User: The target is an Asp23/Gls24 family protein from Micromonospora.

Target sequence: MTTRPSTGTNPGTGLATGTTGSERRPGDAADVARIAVQAASLVPGVSVVRPAAVRLDDRSVGLDLHLITWYGHSVPTIAETVRAVVADRVTAQTGLTVAVVTVTVDDLLVPGVDGPGAGTAAPEDG

Starting nanobody, numbered sequentially along the chain: QVQLQESGGGLVQAGGSLRLSCTYSGQTSRIFAMGWFRQAPGKERETVATIFVKPDITQYADAVKGRFTISRDNAKDTVYLEMNSLKPEDTAVYYCASISYDSPSDEFDNWGQGTQVTVSS

Backbone model:
């Protein structure tokens, strides 16, 4: 099977701004989580981003992220990049202050064995 | 939308250098990240380098670390890929890509047409 849809994303659902009945704004936490996962997914070397845990305080947010990364990348460098990139995107899209982003790398995948290209022996390092 | 145009590809001897340029235009104030990607015949497209605009962070594939440099000139609306110590395995079509802060995608979703780089032994 080689055909896949390449017509852009379905962006029409990215504007869920409904006001909730709660003074805590549960919708804001869900938006923050989605934005954080999207941002982390764009960092080279990140294979999987698990659902983000979000803690909202008055004007600030704390984030816990769990990643699976590709073998051959520096885990400390990925984690630092994810922390910075997630904080930037969350702030830019929500206006909230990101007080902390905690990143945990749960596992590593070997290219060509565990991910895209499974069944071909070539590593993706090249 | 953002329009991307690559240039600077060509034929070069192994060990040589080449600089690719990607000029961007249109609605550029909301660019979150830009990157260079490459695809060799019969292989899947792979990340080469990414630049995240506001935190000013660059990331590289291991295969190109120390040899390639991504940079951005905001005054010229251009992202560069400086490629040094080129190897035959760097032969590929190189693509510039971007993603906006406003995009709902977890992948780069705006692509140039590509420029061929061929490294001969």
């Amino acid at each position: 099977m080689t055909t896949r849809p390449s017509t852009g994303t379905n962006p029409g659902t990215g504007l869920a701004t409904g006001t909730t009945g709660s003074e805590r704004r549960p919708g804001d936490a869900a938006d923050v989580a989605r934005i954080a996962v999207q941002a982390a997914s764009l960092v080279p070397g990140v294979s999987v981003v698990r659902p983000a845990a979000v803690r909202l305080d008055d004007r600030s947010v704390g984030l816990d992220l769990h990643l699976i990364t590709w073998y051959g990348h520096s885990v400390p460098t990925i984690a630092e990049t994810v922390r910075a990139v997630v904080a930037d995107r969350v702030t830019a899209q929500t206006g909230l202050t990101v007080a902390v982003v905690t990143v945990t790398v749960d596992d590593l995948l070997v290219p060509g064995v565990d991910g895209p290209g499974a069944g071909t022996a070539a590593p993706e390092d090249g | 939308q953002v329009q991307l145009q690559e240039s600077g590809g060509g034929l070069v001897q192994a060990g040589g250098s080449l600089r690719l340029s990607c000029t961007y235009s249109g609605q550029t104030s909301r660019i979150f990240a830009m990157g260079w990607f490459r695809q060799a015949p019969g292989k899947e497209r792979e990340t080469v380098a990414t630049i995240f605009v506001k935190p000013d962070i660059t990331q590289y594939a291991d295969a190109v670390k120390g040899r390639f440099t991504i940079s951005r000139d905001n005054a010229k609306d251009t992202v560069y890929l400086e490629m040094n110590s080129l190897k035959p395995e760097d032969t590929a079509v190189y693509y510039c890509a971007s993603i906006s802060y406003d995009s709902p995608s977890d992948e780069f979703d705006n692509w140039g047409q590509g420029t061929q780089v061929t490294v001969s032994s």

Reply: All structures and binding effects discussed here are computed, and none has been tested experimentally.

User: Is binding to the target enhanced by the Tyr101→Leu design?

Reply: No, predicted binding is greatly diminished. In the binder's CDR3, Tyr101 hydrogen-bonds to target Asp88 and rests against Asp88, Arg89 and Ala92, while its backbone bonds to Arg89 and Gln93. Leucine yields no reliable pose, probably because it lacks both ring and hydroxyl. The starting design remains the template, the best so far, on which each mutation is made.

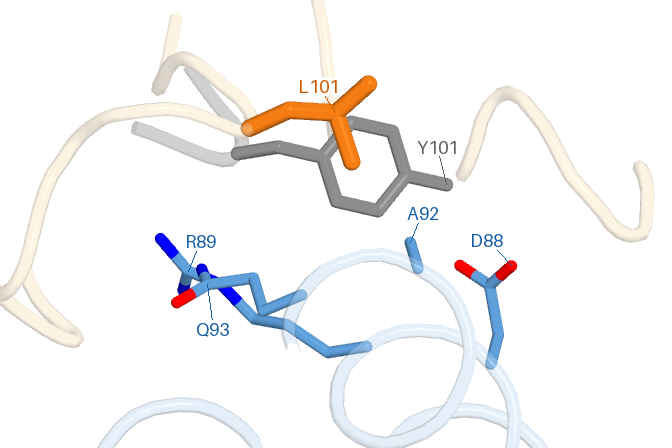
Tyr101→Leu on the template's pose near target Asp88, Arg89, Ala92 and Gln93, with the old side chain gray, the new orange and target residues blue. Dashes in these pictures mark polar contacts in a single prediction; a bond that most other predictions lack is treated as absent in the text.

User: Could you check whether Lys54→Leu gives the target a stronger partner than the template?

Reply: No, a much weaker one is predicted. Lys54 in CDR2 lies against target Asp88, and with leucine the binder finds no dependable placement. A purely hydrophobic side chain is plausibly a poor neighbor for that carboxylate.

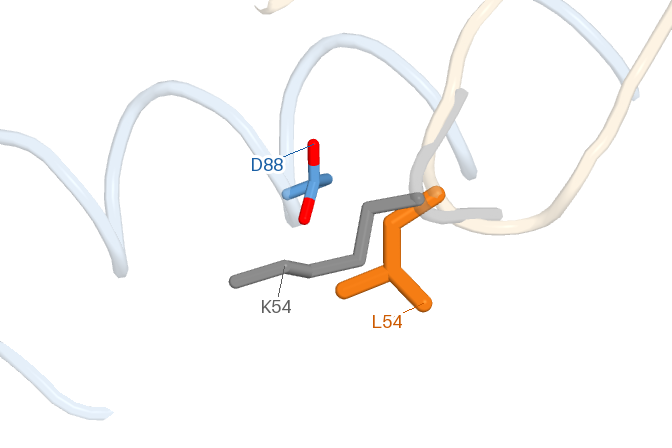
Lys54→Leu beside target Asp88.

User: Comment on whether Arg30→Thr favors or disfavors binding.

Reply: It does neither in the predictions. Neither residue makes lasting contact with the target from this CDR1 position, which likely explains the tolerance. The template keeps Arg30.

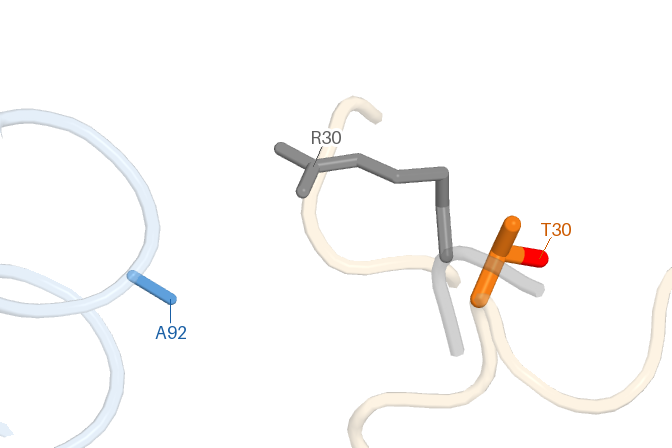
Arg30→Thr with target Ala92.

User: State how Phe108→Thr alters the interaction with the target.

Reply: The modeled interaction is sharply diminished. Phe108 in CDR3 sits against Leu42 on a target helix, and threonine leaves no convincing complex. A small polar side chain probably cannot cover that leucine as the ring does.

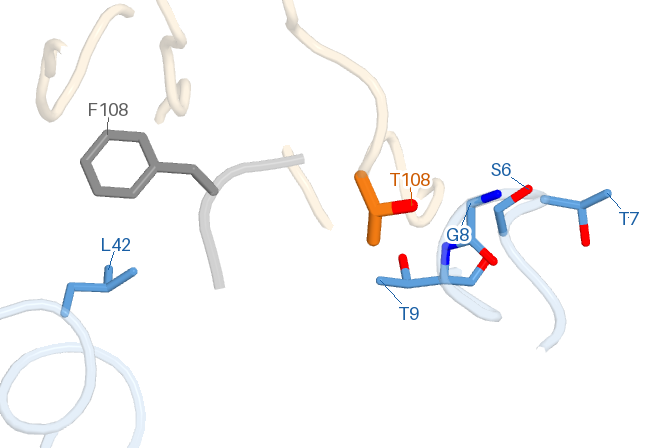
Phe108→Thr on the template's pose, with target Ser6, Thr7, Gly8, Thr9 and Leu42.

User: Suppose Ser100→Gly/Tyr101→Arg were introduced. What would happen to binding?

Reply: It would probably weaken greatly, with no reliable pose predicted. In the template, the backbones of both CDR3 residues hydrogen-bond to target Arg89. Glycine may loosen the loop, while arginine removes the ring and brings a like charge toward Arg89. Their effects cannot be separated.

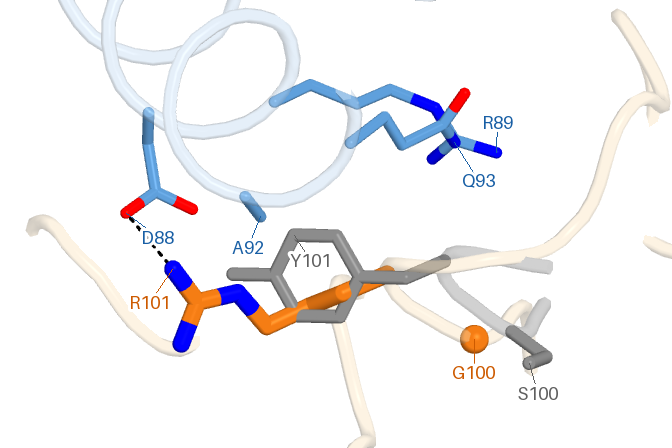
Ser100→Gly/Tyr101→Arg near target Asp88, Arg89, Ala92 and Gln93.

User: Is binding enhanced by Lys54→Arg?

Reply: Yes, predicted binding is enhanced. Where lysine simply lies against target Asp88, arginine keeps that contact and adds a salt bridge. Its guanidinium group pairs well with a carboxylate, which may account for the gain in this design. This becomes the template.

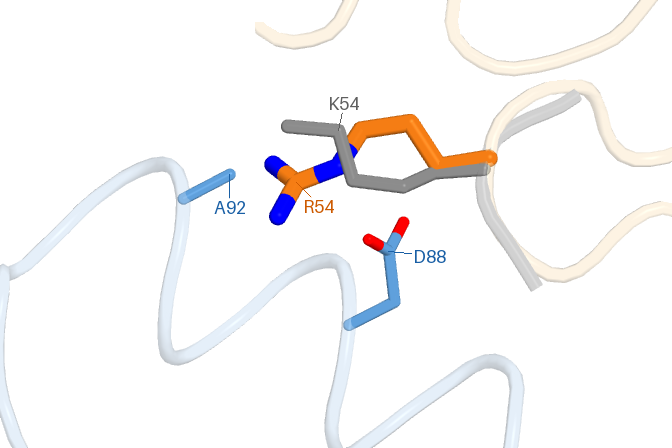
Lys54→Arg with target Asp88 and Ala92.

User: Does Pro55→His/Ile99→Tyr give the target a stronger partner than the template?

Reply: No, a far weaker one is expected. In CDR2, Pro55 now touches target Asp88, whereas histidine also reaches Ala84 and Val85 and hydrogen-bonds to Asp88. In CDR3, tyrosine keeps Ile99's contact with target Leu42 and adds packing and a hydrogen bond with Arg89.

However, the backbone bonds from binder Ser100 to target Arg89 and from binder Tyr101 to target Gln93 disappear. The bulkier residues may displace CDR3, though neither can be blamed individually. New contacts need not compensate for those they disrupt.

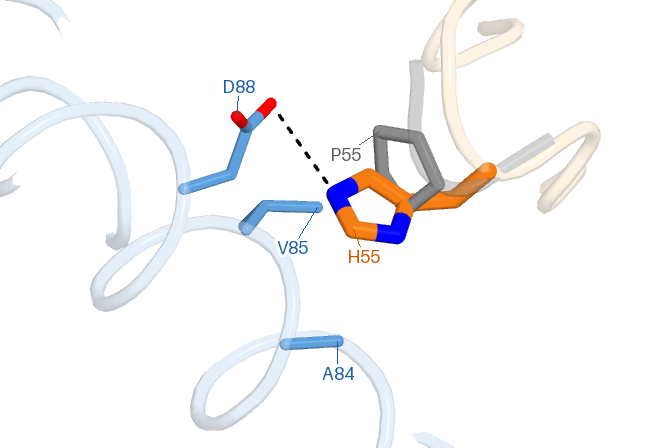
Pro55→His with target Ala84, Val85 and Asp88.

User: Does Pro55→Val/Asp106→Arg favor or disfavor binding?

Reply: It favors binding in the predictions. Valine preserves proline's contact with target Asp88. In CDR3, Asp106 only grazes target Gln38, Ser41 and Leu42, whereas the longer arginine lies along Val37, Gln38 and Ser41 and hydrogen-bonds to Ser41. That wider coverage of the helix is a plausible explanation, but neither mutation is tried alone. Both join Arg54 in the template.

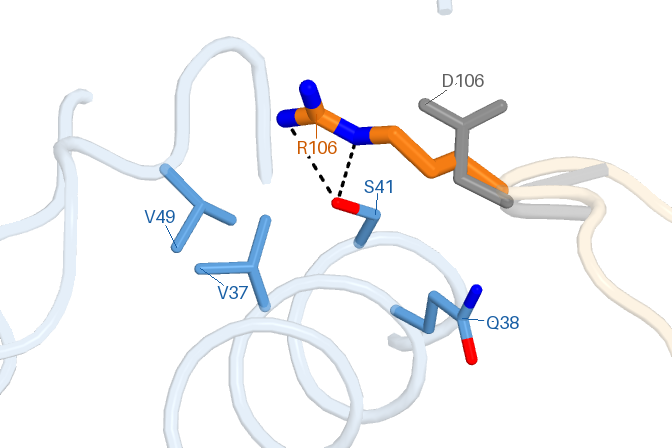
Asp106→Arg with target Val37, Gln38, Ser41 and Val49.

User: How does Tyr101→Gln alter the interaction?

Reply: The predicted interaction is diminished. Glutamine retains the backbone bonds to target Arg89 and Gln93, but loses tyrosine's hydrogen bond to Asp88 and its packing against Asp88, Arg89 and Ala92. As with leucine, this suggests that the tyrosine side chain itself matters.

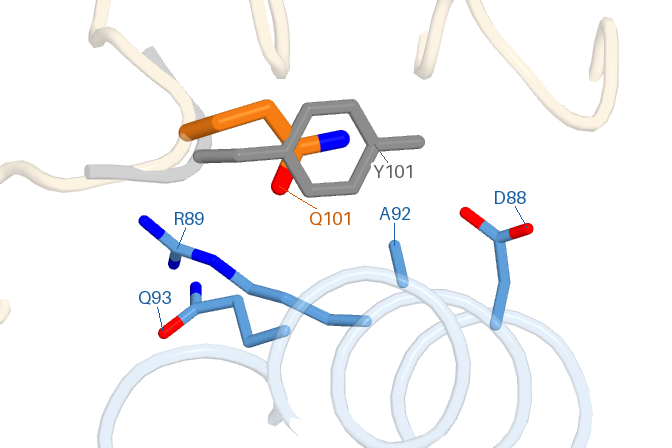
Tyr101→Gln with target Asp88, Arg89, Ala92 and Gln93.

User: Suppose the binder carried Phe52→Gln. What would happen?

Reply: Binding is expected to weaken severely. Phe52 in CDR2 covers a largely nonpolar patch formed by target Leu42, Val43, Pro44, Thr81 and Val85. Glutamine gives no trustworthy pose, presumably because a flexible amide cannot replace a broad hydrophobic ring there.

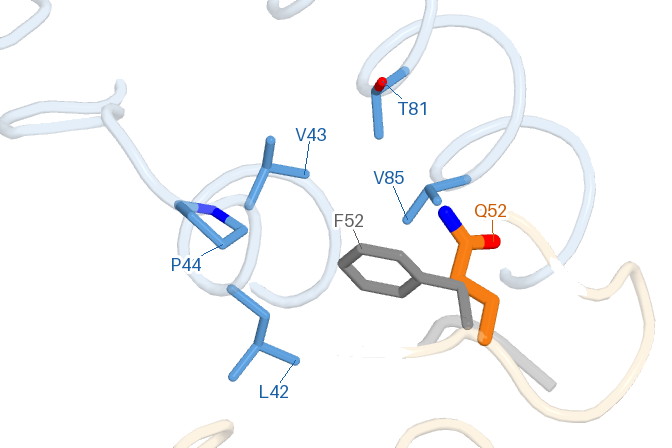
Phe52→Gln on the template's pose, with target Leu42, Val43, Pro44, Thr81 and Val85.

User: Is binding enhanced by Gln59→Asn?

Reply: No, it is essentially unaltered in the predictions. Gln59 in CDR2 touches target Pro44 and Thr81 and hydrogen-bonds to the latter. The shorter asparagine keeps only Pro44, and the binder's framework residue Thr47 loses its own contact with that proline. These interactions appear to contribute little. The template keeps Gln59.

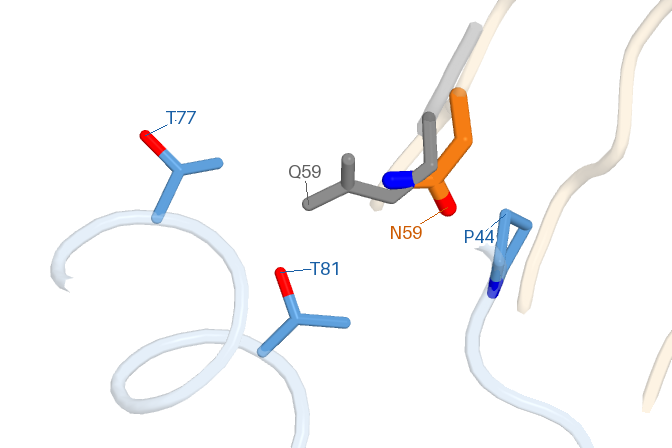
Gln59→Asn with target Pro44, Thr77 and Thr81.

User: Could you check whether Phe52→Met/Phe108→Asn makes a stronger partner?

Reply: No, a much weaker one is predicted, with no dependable pose. The design removes two rings that meet target Leu42. Methionine is hydrophobic but lacks a flat face, and asparagine is small and polar. Either could be responsible, so methionine alone cannot be judged.

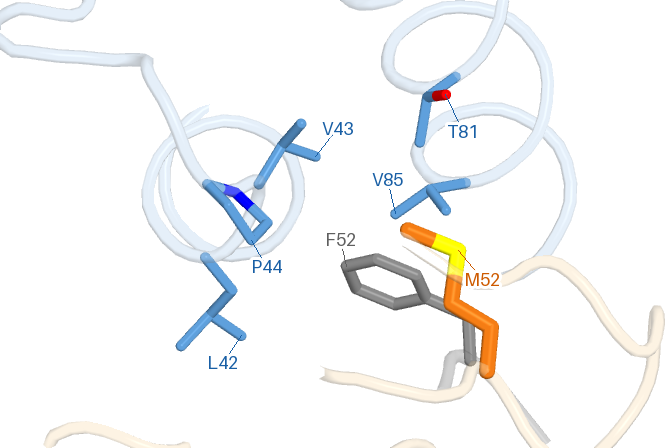
Phe52→Met on the template's pose, with target Leu42, Val43, Pro44, Thr81 and Val85.

User: Comment on whether Phe32→Tyr favors or disfavors binding.

Reply: It does neither, by prediction. Phe32 in CDR1 nestles against target Ala39, Leu42, Val85 and Arg89. Tyrosine keeps all of these and adds a hydrogen bond to the backbone of Ala39. The shared ring seems to do the work, with the new bond perhaps only repaying the hydroxyl's lost contact with water. Phe32 stays.

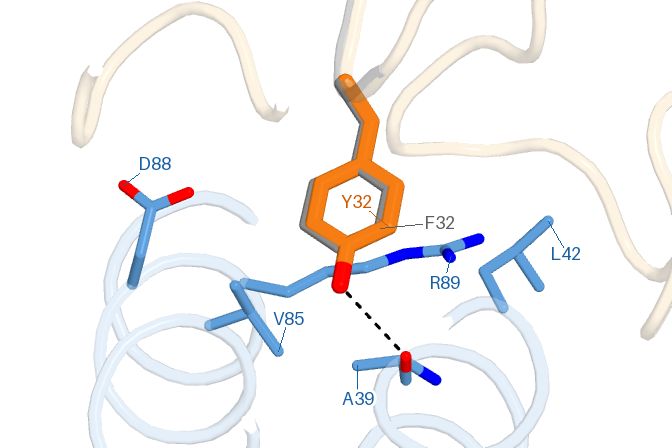
Phe32→Tyr on the new design's pose, with target Ala39, Leu42, Val85, Asp88 and Arg89.

User: State how Phe32→Lys/Ile99→Leu alters the interaction.

Reply: The computed interaction is greatly diminished, and no convincing complex forms. Lysine replaces the CDR1 ring with a positive charge among nonpolar target residues and close to Arg89. Leucine reshapes the CDR3 side chain that meets target Leu42. Lysine is the more drastic change chemically, but its share of the loss is unknown.

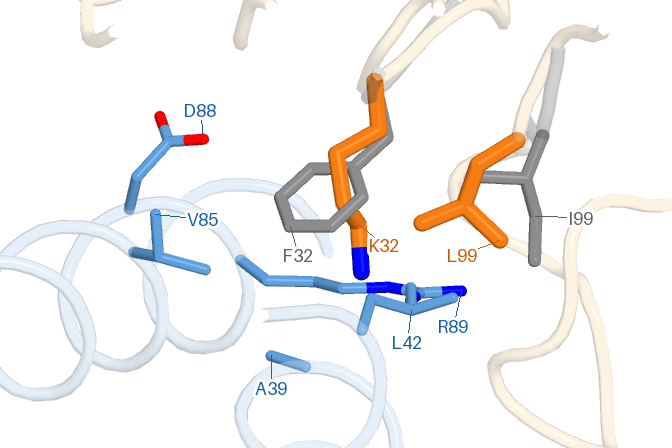
Phe32→Lys/Ile99→Leu on the template's pose, with target Ala39, Leu42, Val85, Asp88 and Arg89.

User: Suppose Asp102→Gln/Phe108→Ser were introduced. What would happen to binding?

Reply: It would probably weaken a great deal. At CDR3 position 102, either residue merely brushes target Gln93. Serine at 108 gives up the contact with target Leu42, and binder Phe32, Thr47 and Arg106 lose their packing against target Ala39, Pro44 and Gln38, respectively. Given the threonine result, the missing ring is the likelier cause, perhaps because it also supports the surrounding interface, though this design does not isolate it.

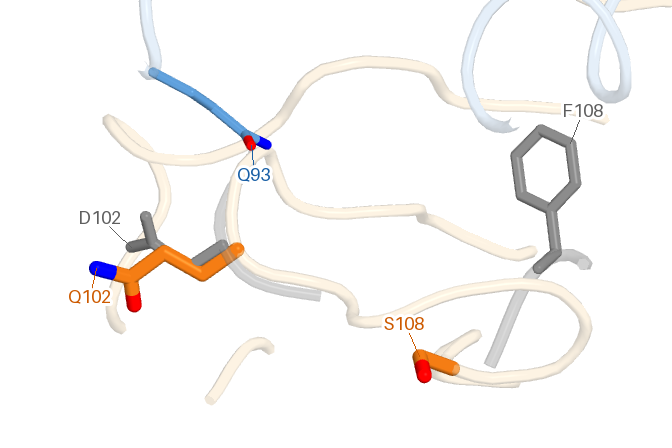
Asp102→Gln/Phe108→Ser on the new design's pose, with target Gln93.

User: Is binding enhanced by the reversion Arg54→Lys?

Reply: No, predicted binding is essentially unaltered. Lysine still lies against target Asp88, although the salt bridge goes. Arginine's earlier advantage does not show now that the binder carries Val55 and Arg106, and the contacts do not say why. With leucine faring so poorly, positive charge looks like the more consistent preference. The template keeps Arg54.

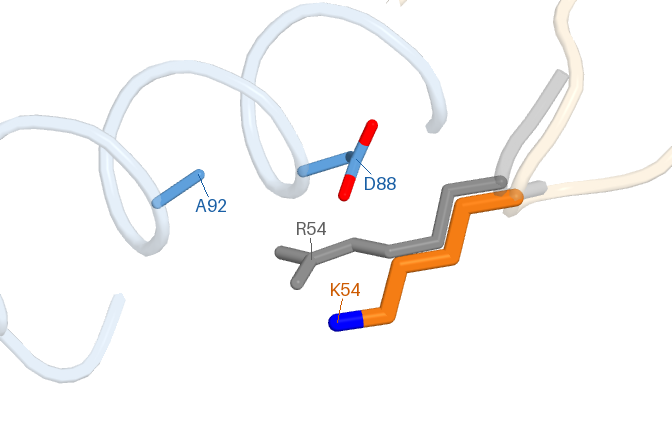
Arg54→Lys with target Asp88 and Ala92.

User: Does Ser103→Gly give the target a stronger partner than the template?

Reply: No, a far weaker one is expected. Both residues form the same backbone hydrogen bond from CDR3 to target Arg89, so the contacts do not explain the loss. Glycine may make the loop too flexible to hold its shape.

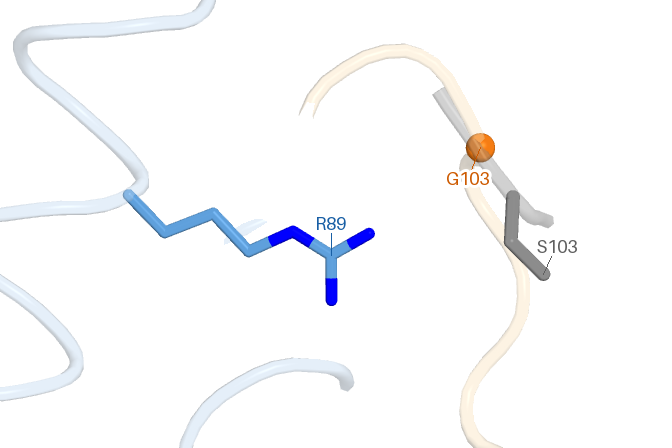
Ser103→Gly with target Arg89.

User: Does Phe32→Gly/Tyr101→Glu favor or disfavor binding?

Reply: It strongly disfavors binding in the predictions, leaving no reliable pose. Both rings that contact target Arg89 are gone. Glycine offers nothing to cover target Ala39, Leu42 and Val85, and glutamate puts a negative charge near Asp88. Either change could contribute.

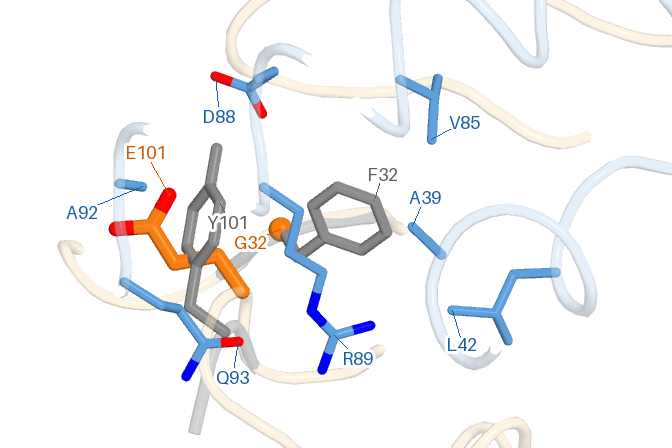
Phe32→Gly/Tyr101→Glu on the template's pose, with target Ala39, Leu42, Val85, Asp88, Arg89, Ala92 and Gln93.

User: Which design is best overall?

Reply: The template carrying Lys54→Arg/Pro55→Val/Asp106→Arg. It is predicted to bind far better than the starting nanobody, and its interface is modeled with confidence.

Final sequence: QVQLQESGGGLVQAGGSLRLSCTYSGQTSRIFAMGWFRQAPGKERETVATIFVRVDITQYADAVKGRFTISRDNAKDTVYLEMNSLKPEDTAVYYCASISYDSPSREFDNWGQGTQVTVSS

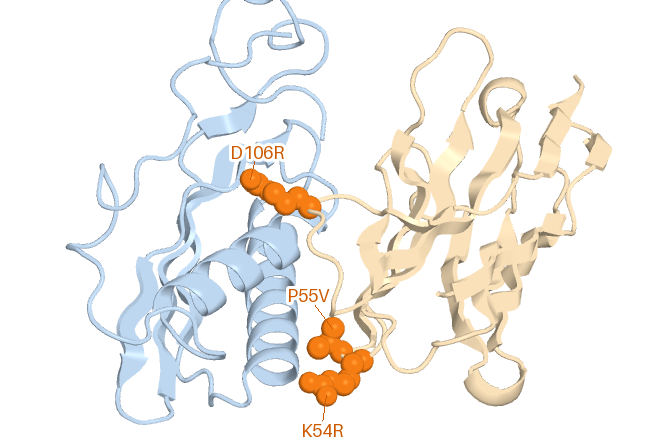
The whole final complex, with the target pale blue, the binder pale orange and side chains that differ from the start as orange spheres.

User: What does this target want from a binder?

Reply: The predictions favor aromatic cover for the nonpolar surface around target Leu42, Pro44 and Val85. The binder supplies it through Phe52, Phe108 and either phenylalanine or tyrosine at 32, with Ile99 alongside. They also favor Tyr101, whose ring and hydroxyl engage the target helix bearing Asp88, Arg89 and Ala92, and a CDR3 shape that keeps the backbone bonds to target Arg89 and Gln93.

Around this core, they favor a positive residue at binder position 54, facing target Asp88. Arg106, reaching target Val37, Gln38 and Ser41, is favored in combination with Val55. Binder positions 30 and 59 tolerate the mutations tried, and gaining or losing a hydrogen bond does not necessarily change predicted binding.

The changes to avoid, on these predictions, are nonaromatic replacements for the interface rings, leucine at 54, glycine at 103, and the bulky His55/Tyr99 pair, which gains contacts while costing CDR3 backbone bonds.